Scientist: What surface of the target does this antibody cover?

Colleague: It covers a patch of strands, adjoining loops and short helical stretches on an endonuclease/exonuclease/phosphatase domain-containing protein from Ancylostomatidae, the hookworms. The patch mixes hydrophobic side chains with acidic and other polar ones. All the structures and outcomes we discuss are computed predictions, not laboratory measurements.

Scientist: Here is the target sequence: MMTICAFNARTLASEASIEDLMVQARKTRYDVIGLTETRRHRPLNATFDTGEELFLGTCDSRGVGGVGVLVNTNLAMNIDSFEQLTTRIGRLRLRRCGSMPALTVFVAYAPTSS

And here is the starting Fv: VH: EVQLQQSGPVLVKPGASVKISCKASGYTFNDYHMHWVRQSNGKSLEWIGRIYPEKGYISYKHNFKDKASLTVDKSSSTAYMELHSLTSEDSAVYYCARGTFKYWGQGTTLTVSS VL: QAVVTQESALTTSPGETVTLTCRSSTGAVTHGYSANWVQEKPDHLFTGLIAGTLPSFPGVPARFSGSLIGDKAALTITGAQTEDEAIYFCALKYNNIYVFGGGTKLTVL

Structure prediction before any mutation:
């Protein structure tokens, strides 16, 4: 069973906010966390000492949006690619490994209409 | 205190196999990838492969796929690398290293001599 | 196969800022966080310094920082010290494998 969570980060523009994310993620049972509102102007890919992989895309010129994924260590070897398709849509591709099938995970941030 | 203690130096003849151990202490062994790296002639480093002890997942550099076999013993927090069909070109110092390469073992000198 | 290229040698002086680079034969180093920097001191004393552009590891001096400069990964030592004289390796991650560069010998005079 794969556990996929969604998380509105509000911002992941600073090292402190990324450290806070990792502290909370490590307390949670997850395989993949989709991240929205990351608000970064530069993309970021990180591999942590425990083996988690973080992929963060960029926000638009106004500082709005940004999507990413955090992949837990148990699936890090399955990562095929992460691509930010727009500032609000990201795509994670996981390759087949062992009994796990190939999967594509989309992370999307949709504005709320009122 | 993180420590990676490797087995002692080995002198063997061409065609032999050898098994090198790397005993970990001071951290949760299963939570971190373990890399194996060799240094020939005191200069270049070659990455051989890594193992994720929790799941037993392994990646090898292509040219080491038939040369090296990585295993772990979780109960003793020990990683092993077996090297097969040794030639003089395999003479080197072999290291285990944790995760993001922060911590290294002391090295195991392998000499393959007729 | 991928080849990782580093400067063979650099010389600096105490207090100076020096930058080491790490280039991939396959194209641009993506996002800077795929590079791992390792220091080798005499008698084969290996220590990791940085993963990508994250802060240096606990116990590693803050003068070490990682970045992306153009299409290369970079390690910068801001205010080099005499004890920083060492060989510095980068390892680039290609999917599930790693490739080490040839190492940069840093001399601090």
């Amino acid at each position: 069973m794969m556990t996929i969570c969604a998380f509105n980060a509000r911002t992941l523009a600073s090292e402190a906010s990324i450290e806070d994310l990792m502290v909370q993620a490590r307390k949670t049972r997850y395989d993949v966390i989709g991240l929205t509102e990351t608000r970064r102007h530069r993309p970021l890919n990180a591999t942590f000492d425990t083996g988690e992989e973080l992929f963060l895309g960029t926000c638009d010129s106004r500082g709005v949006g940004g999507v990413g994924v955090l992949v837990n260590t148990n699936l890090a070897m399955n990562i095929d690619s992460f691509e930010q398709l727009t500032t609000r849509i990201g795509r994670l591709r996981l390759r087949r490994c062992g009994s796990m099938p190939a999967l594509t995970v989309f992370v999307a941030y949709a504005p709320t209409s009122s | 205190e993180v420590q990676l203690q490797q087995s002692g130096p080995v002198l063997v003849k061409p065609g032999a196999s050898v098994k090198i151990s790397c005993k970990a202490s001071g951290y949760t062994f299963n939570d971190y990838h373990m890399h194996w790296v060799r240094q020939s002639n005191g200069k270049s480093l070659e990455w051989i492969g890594r193992i994720y002890p929790e799941k037993g997942y392994i990646s090898y550099k292509h040219n080491f796929k038939d040369k090296a076999s990585l295993t772990v013993d979780k109960s003793s927090s020990t990683a092993y690398m077996e090297l097969h069909s040794l030639t003089s070109e395999d003479s080197a110092v072999y290291y285990c290293a944790r995760g993001t390469f922060k911590y290294w073992g002391q090295g195991t000198t392998l000499t393959v001599s007729s | 196969q991928a080849v990782v290229t580093q400067e063979s040698a650099l010389t600096t002086s105490p207090g100076e800022t020096v930058t080491l680079t790490c280039r991939s034969s396959t194209g641009a180093v993506t996002h800077g966080y795929s590079a791992n920097w390792v220091q080798e001191k005499p008698d084969h004393l290996f220590t990791g310094l940085i993963a990508g552009t994250l802060p240096s590891f606990p116990g590693v001096p803050a003068r070490f920082s990682g970045s992306l400069i153009g299409d290369k990964a970079a390690l910068t030592i801001t205010g080099a010290q005499t004890e920083d004289e060492a060989i510095y390796f980068c390892a680039l991650k290609y999917n599930n494998i790693y490739v080490f560069g040839g190492g940069t010998k840093l001399t601090v005079l």

How do we refer to positions?

Colleague: Numbering runs sequentially along each chain, not by an antibody scheme, and binder residues carry VH or VL. Each step mutates the template, meaning the best design so far, and is compared with it.

Scientist: The first step pairs VH H33Q in CDR-H1 with VL Y33H in CDR-L1. What happens?

Colleague: The modelled interface deteriorates sharply, so the template stays. VH H33 rests against target T73, while VL Y33 only grazes target N45. Glutamine keeps polarity but gives up the flat ring, which may matter for that packing. The variant has no reliable pose, though, and neither mutation can be singled out.

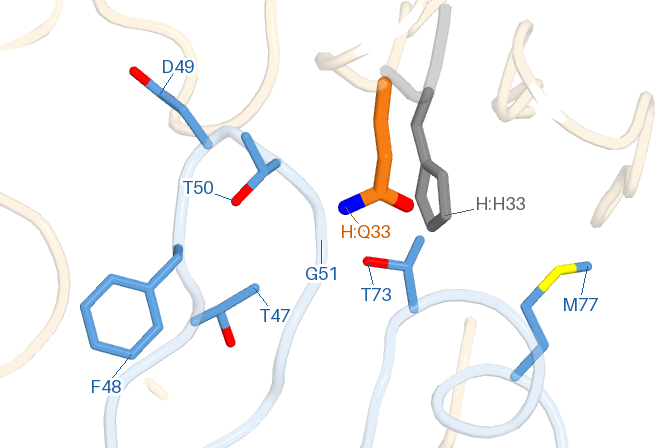
VH H33Q is shown near target T73 and M77, with the old side chain gray, the new one orange and target residues blue. Only one of the repeated predictions is pictured each time, with dashes for its possible hydrogen bonds; a bond that most other predictions lack is treated as absent in the text.

Scientist: What about VH Y52V and S59P with VL Y33E and N96V?

Colleague: There is a large deterioration, and the binder cannot be placed with confidence. In the template, VH Y52 lies against target T73 and N74, and VL N96 hydrogen-bonds to the backbone of target M77. Valine has neither tyrosine's reach nor asparagine's amide. The other two positions make only marginal contact, though proline could also strain the VH backbone.

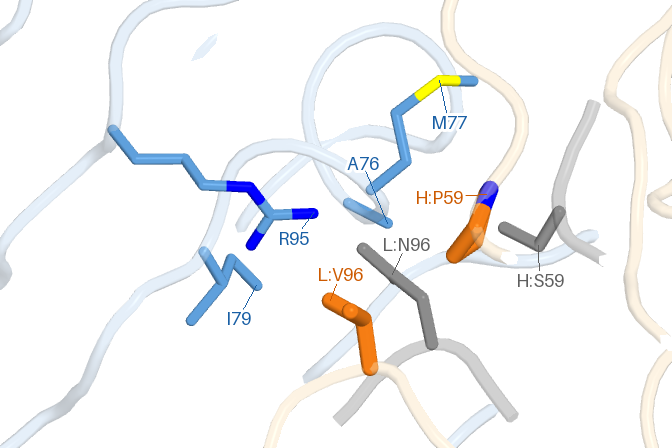
VL N96V and VH S59P appear beside target A76, M77, I79 and R95.

Scientist: How do VH D31K, VH R98L and VL L54I fare together?

Colleague: The modelled interface deteriorates, leaving no dependable pose. VH R98, in CDR-H3, forms a salt bridge with target D49 that leucine cannot supply, which is a plausible cause. But the step also reverses the charge of VH D31 near target T50 and reshapes VL L54, which sits on target A46 and F48.

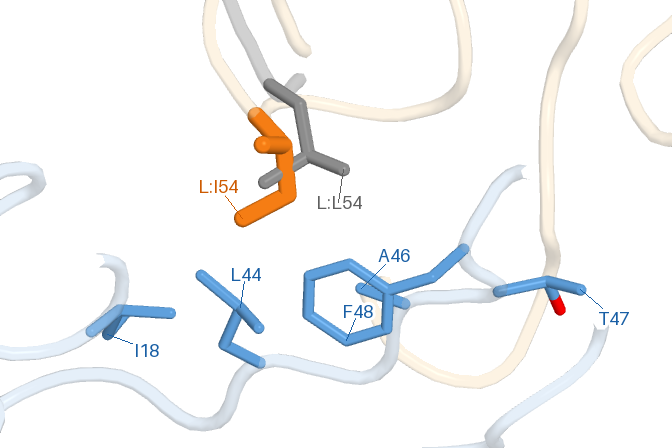
VL L54I is drawn with target I18, L44, A46 and F48.

Scientist: And VH S59H with VL L54F?

Colleague: The modelled interface holds about level, and neither mutation is carried forward. VH H59 packs against target M77 and hydrogen-bonds to its backbone, where serine hardly reaches. VL F54 adds target I18 and L44 to leucine's contacts, and VH H33 shifts from target T73 to M77. There seems to be room for larger rings, but added contacts need not make a better design.

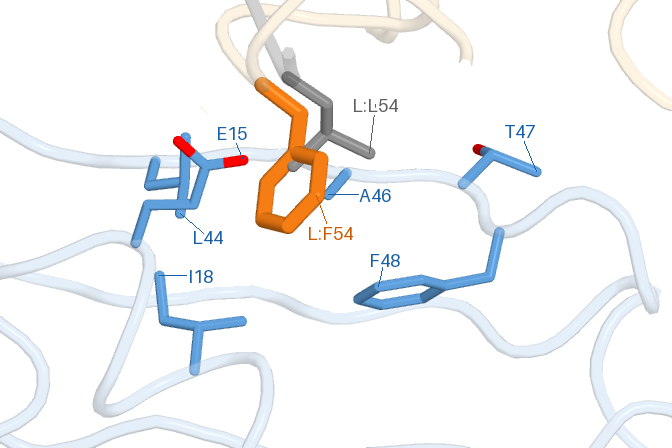
VL L54F sits among target E15, I18, L44, A46 and F48.

Scientist: What comes of VL Y33H combined with VL P55N?

Colleague: A steep deterioration, with no trustworthy placement. VL P55, in CDR-L2, leans on target E15, and asparagine may loosen a loop that proline holds rigid. VL Y33H has now appeared in two poor variants, but never alone, so its part is unresolved.

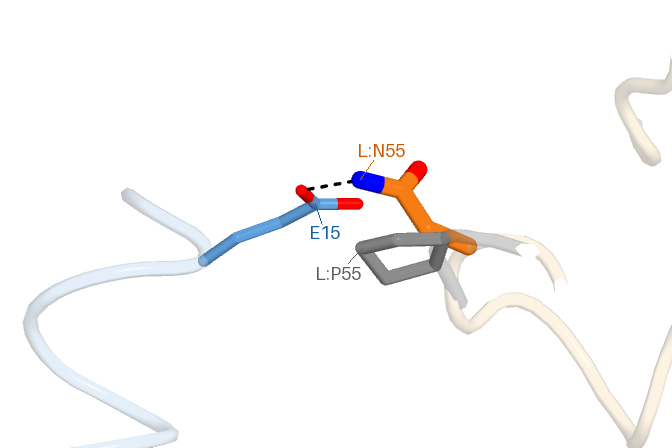
VL P55N is shown next to target E15.

Scientist: Suppose the mutations are VH H33K and Y52Q.

Colleague: Then the modelled interface deteriorates badly. Both original rings lie against target T73, and the tyrosine also covers target N74. Flexible polar chains probably replace those flat surfaces poorly, although the variant's pose is too uncertain to show it.

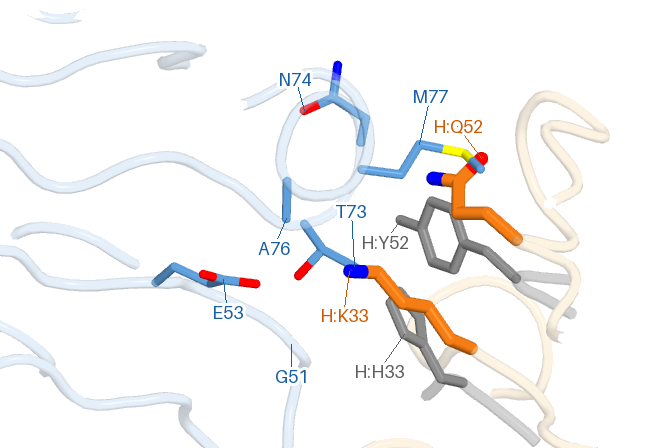
VH H33K and Y52Q are drawn with target T73, N74 and M77.

Scientist: What does VH Y32D do alongside VL S34T?

Colleague: The pair brings a severe deterioration and no settled pose. VH Y32 covers target D49 and T50 in a loop. Aspartate removes the ring and would put a negative charge near target D49, so repulsion is a reasonable suspicion. VL S34 has no steady contact in this template.

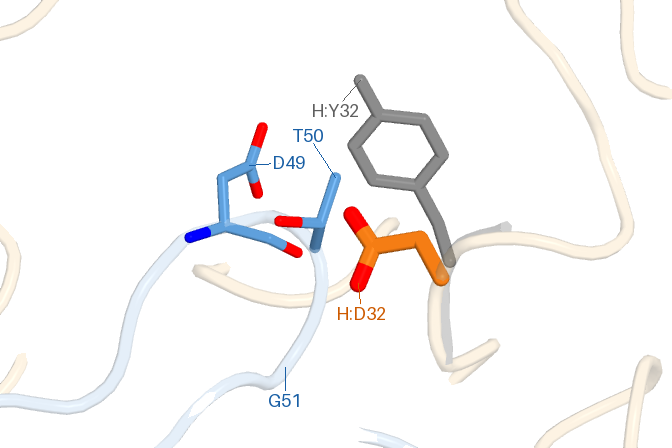
VH Y32D is shown near target D49, T50 and G51, with the variant laid onto the earlier design's pose.

Scientist: And VH Y32T with VL A51R?

Colleague: The modelled interface deteriorates here too, and the placement is again uncertain. Threonine is neutral, so loss of the ring is an explanation that would fit both VH Y32 variants. Yet VL A51, a framework residue just brushing target T47, may simply lack room for arginine.

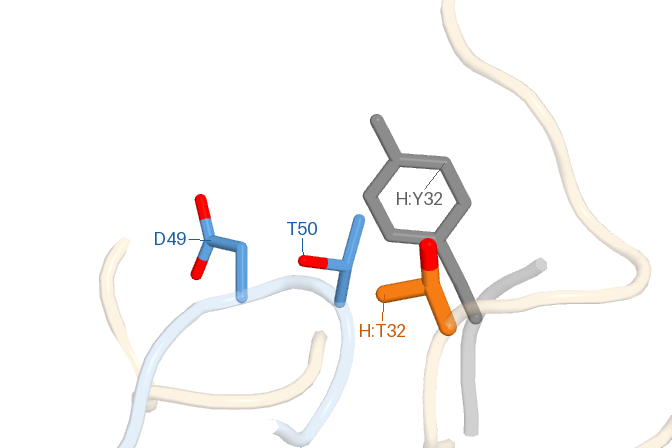
VH Y32T appears beside target D49 and T50.

Scientist: Next come VH D31L, Y52L and Y57D, plus VL Y33L. What is the result?

Colleague: It is a large deterioration, so the starting design remains the template. Two CDR-H2 rings go at once: VH Y52, on target T73 and N74, and VH Y57, on target M77. Aspartate in particular seems a poor partner for methionine. The other two positions touch the target only lightly, and with no credible pose the cause stays open.

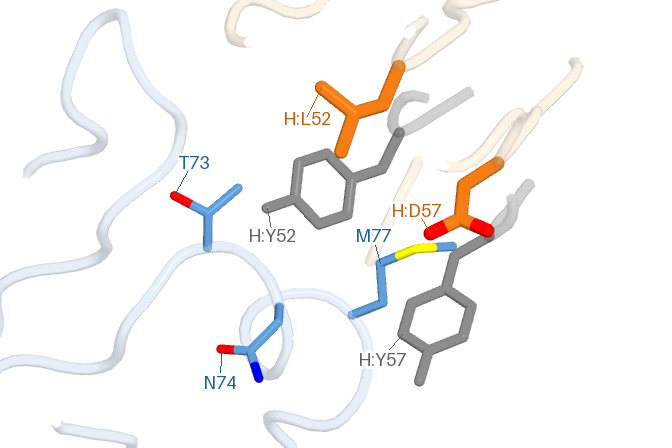
VH Y52L and Y57D are shown with target T73, N74 and M77.

Scientist: How about VH Y57M with VH T100N?

Colleague: The modelled interface improves, and both mutations enter the template. VH M57 keeps the packing against target M77, so that contact does not require a ring. In CDR-H3, VH N100 retains the packing and backbone hydrogen bond to target D49 but loses threonine's side-chain bond. VH H33 also gains contact with target M77. The fit around that methionine may be closer, but the contacts explain the gain only partly.

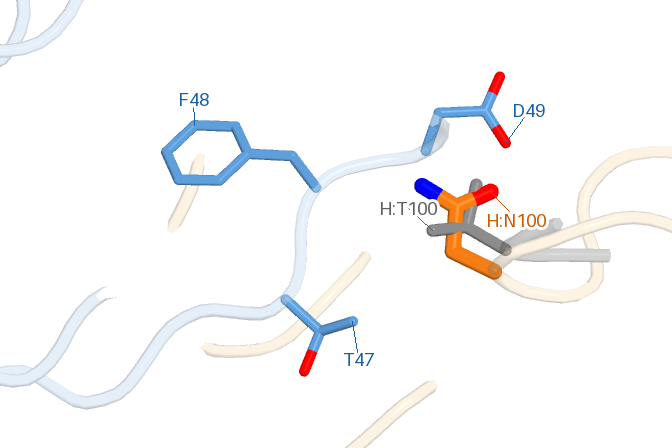
VH T100N is drawn beside target T47, F48 and D49.

Scientist: What follows from VH M57K with VL S56G, F57K and N95G?

Colleague: An improvement in the modelled interface, and all four are kept. VH K57 still lies along target M77, and now also touches target C97 and hydrogen-bonds to target N78 and the backbone of target N74. Lysine appears to suit this helical stretch, offering a hydrocarbon stem for packing and an amine for the polar groups beyond.

The three VL positions have no steady contact just before or after this step; the starting design's bond from VL N95 to target R95 is already absent. They could still contribute through loop shape.

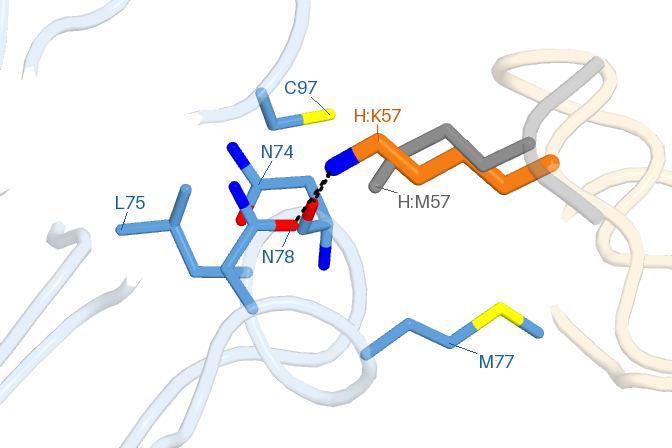
VH M57K is shown among target N74, M77, N78 and C97.

Scientist: Where do VH I58T, VL H31L and VL Y33I take the design?

Colleague: The modelled interface improves, making this the new template. Just beforehand, VL H31 packs only against target P43. Leucine there also reaches target L44, F55, L56 and F82, a hydrophobic patch that plausibly prefers it to polar histidine. The backbones of VL L31 and I33 both hydrogen-bond to target N45, suggesting that CDR-L1 sits closer.

VH T58 merely skims target M77 and R95. Elsewhere, VH H33 gains a hydrogen bond to the backbone of target T73, VH K57 gains one to target N74, and VH N100 meets target F48. The credit belongs to the three mutations together.

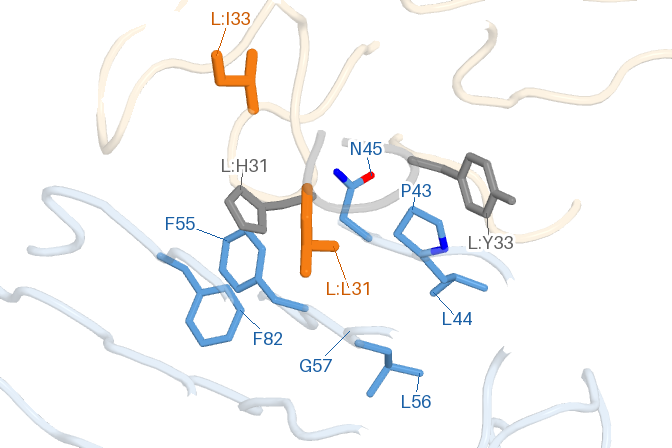
VL H31L and Y33I appear with target P43, L44, N45, F55, L56 and F82, with the old binder laid onto the new pose.

Scientist: What happens with VH H33T and Y52L plus VL L31Q and N96L?

Colleague: The modelled interface deteriorates greatly, and the template stands. VH T33 scarcely reaches target T73, and both it and VH L52 lose target M77. VL Q31 hydrogen-bonds to the backbone of target L56 but gives up packing against target L44, F55 and L56. VL L96 keeps its packing yet loses the bonds to the backbone of target M77 and I79.

VH K55 and K57 also shed contacts around target N74, while VL S34 gains a bond to target T47. The likely lesson is mismatched chemistry: an amide lands on a hydrophobic patch, and a hydrocarbon replaces an amide that bonds to backbone.

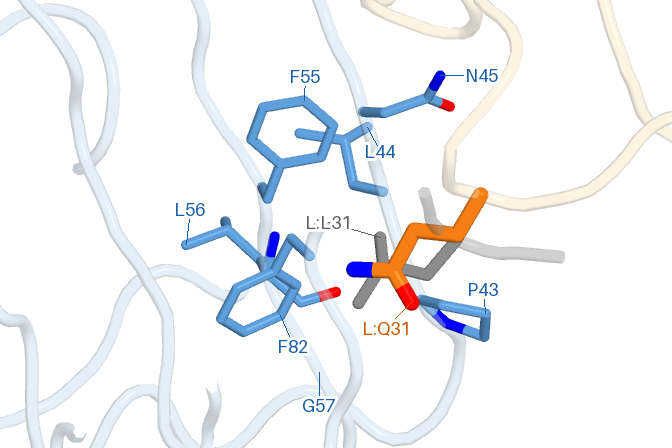
VL L31Q is drawn with target P43, L44, F55, L56 and F82.

Scientist: And VH G99E with VL G32I, T53K and L54I?

Colleague: That set causes a major deterioration, with no convincing pose. VH G99 lies close to target D49, where glutamate could be repelled, and VL G32 borders target F55 and F82, where isoleucine may not fit. VL T53 hydrogen-bonds to the backbone of target N45 through both its backbone and its hydroxyl, an arrangement lysine is unlikely to copy. Isoleucine may also disturb the fit of VL L54 against target I18, A46 and F48.

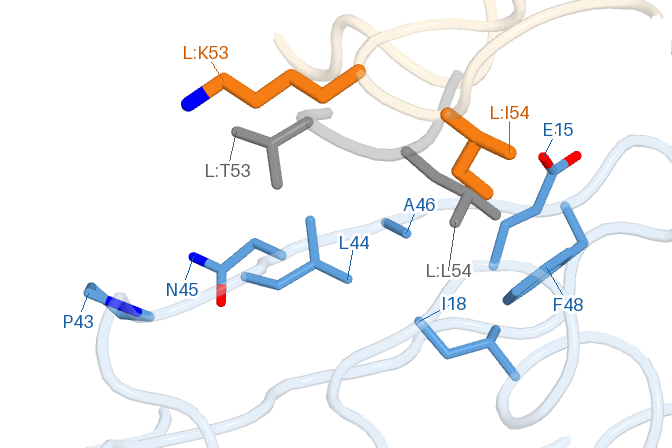
VL L54I and T53K are shown near target I18, N45, A46 and F48.

Scientist: What about VH K57R with VL G95L?

Colleague: The modelled interface deteriorates sharply, and neither is kept. VH R57 preserves the contacts with target M77, N78 and C97 but loses lysine's hydrogen bonds to target N74. VH K55 also leaves target N74, and VH H33 loses its bond to target T73 and its packing on target M77. Arginine's broader tip may displace these neighbours. VL L95, like glycine, only grazes target I79 and D80, but it could alter the shape of CDR-L3.

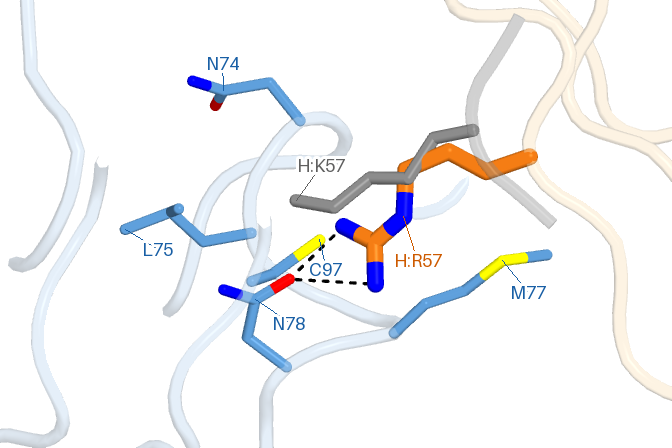
VH K57R appears among target N74, M77, N78 and C97.

Scientist: Which design comes out best overall?

Colleague: The one carrying VH Y57K, I58T and T100N with VL H31L, Y33I, S56G, F57K and N95G. Its modelled interface improves greatly on the start, and its pose is confidently predicted.

Its sequence is: VH: EVQLQQSGPVLVKPGASVKISCKASGYTFNDYHMHWVRQSNGKSLEWIGRIYPEKGKTSYKHNFKDKASLTVDKSSSTAYMELHSLTSEDSAVYYCARGNFKYWGQGTTLTVSS VL: QAVVTQESALTTSPGETVTLTCRSSTGAVTLGISANWVQEKPDHLFTGLIAGTLPGKPGVPARFSGSLIGDKAALTITGAQTEDEAIYFCALKYGNIYVFGGGTKLTVL

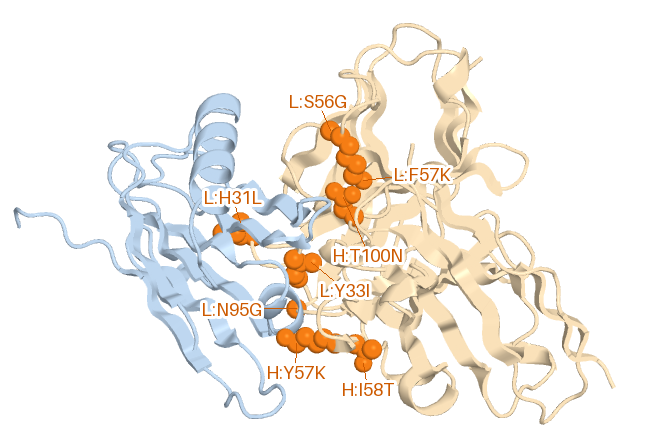
The whole final complex shows the target in pale blue, the binder in pale orange and the side chains that differ from the start as orange spheres.

Scientist: So what does this target want from a binder?

Colleague: The predictions favor a hydrophobic side chain, here leucine, at VL 31 against target L44, F55, L56 and F82. At VH 57 they favor lysine, which packs along target M77 while bonding to target N74 and N78. That region is also held by the rings of VH H33 and Y52 and the amide of VL N96.

The acidic residues pair with positive partners, target D49 with VH R98 and target E53 with VL K93, while VH Y32 and N100 pack around target D49. Along the target strand from N45 to F48, the favored design uses backbone hydrogen bonds from VL A51 and T53, with a hydrophobic residue at VL 54.

The predictions argue against stripping the rings from VH 32, 33 and 52, placing acids near target D49 or M77, enlarging the glycines at the interface, and assuming arginine can stand in for lysine. Since every step changes several residues, these preferences are inferences from combinations.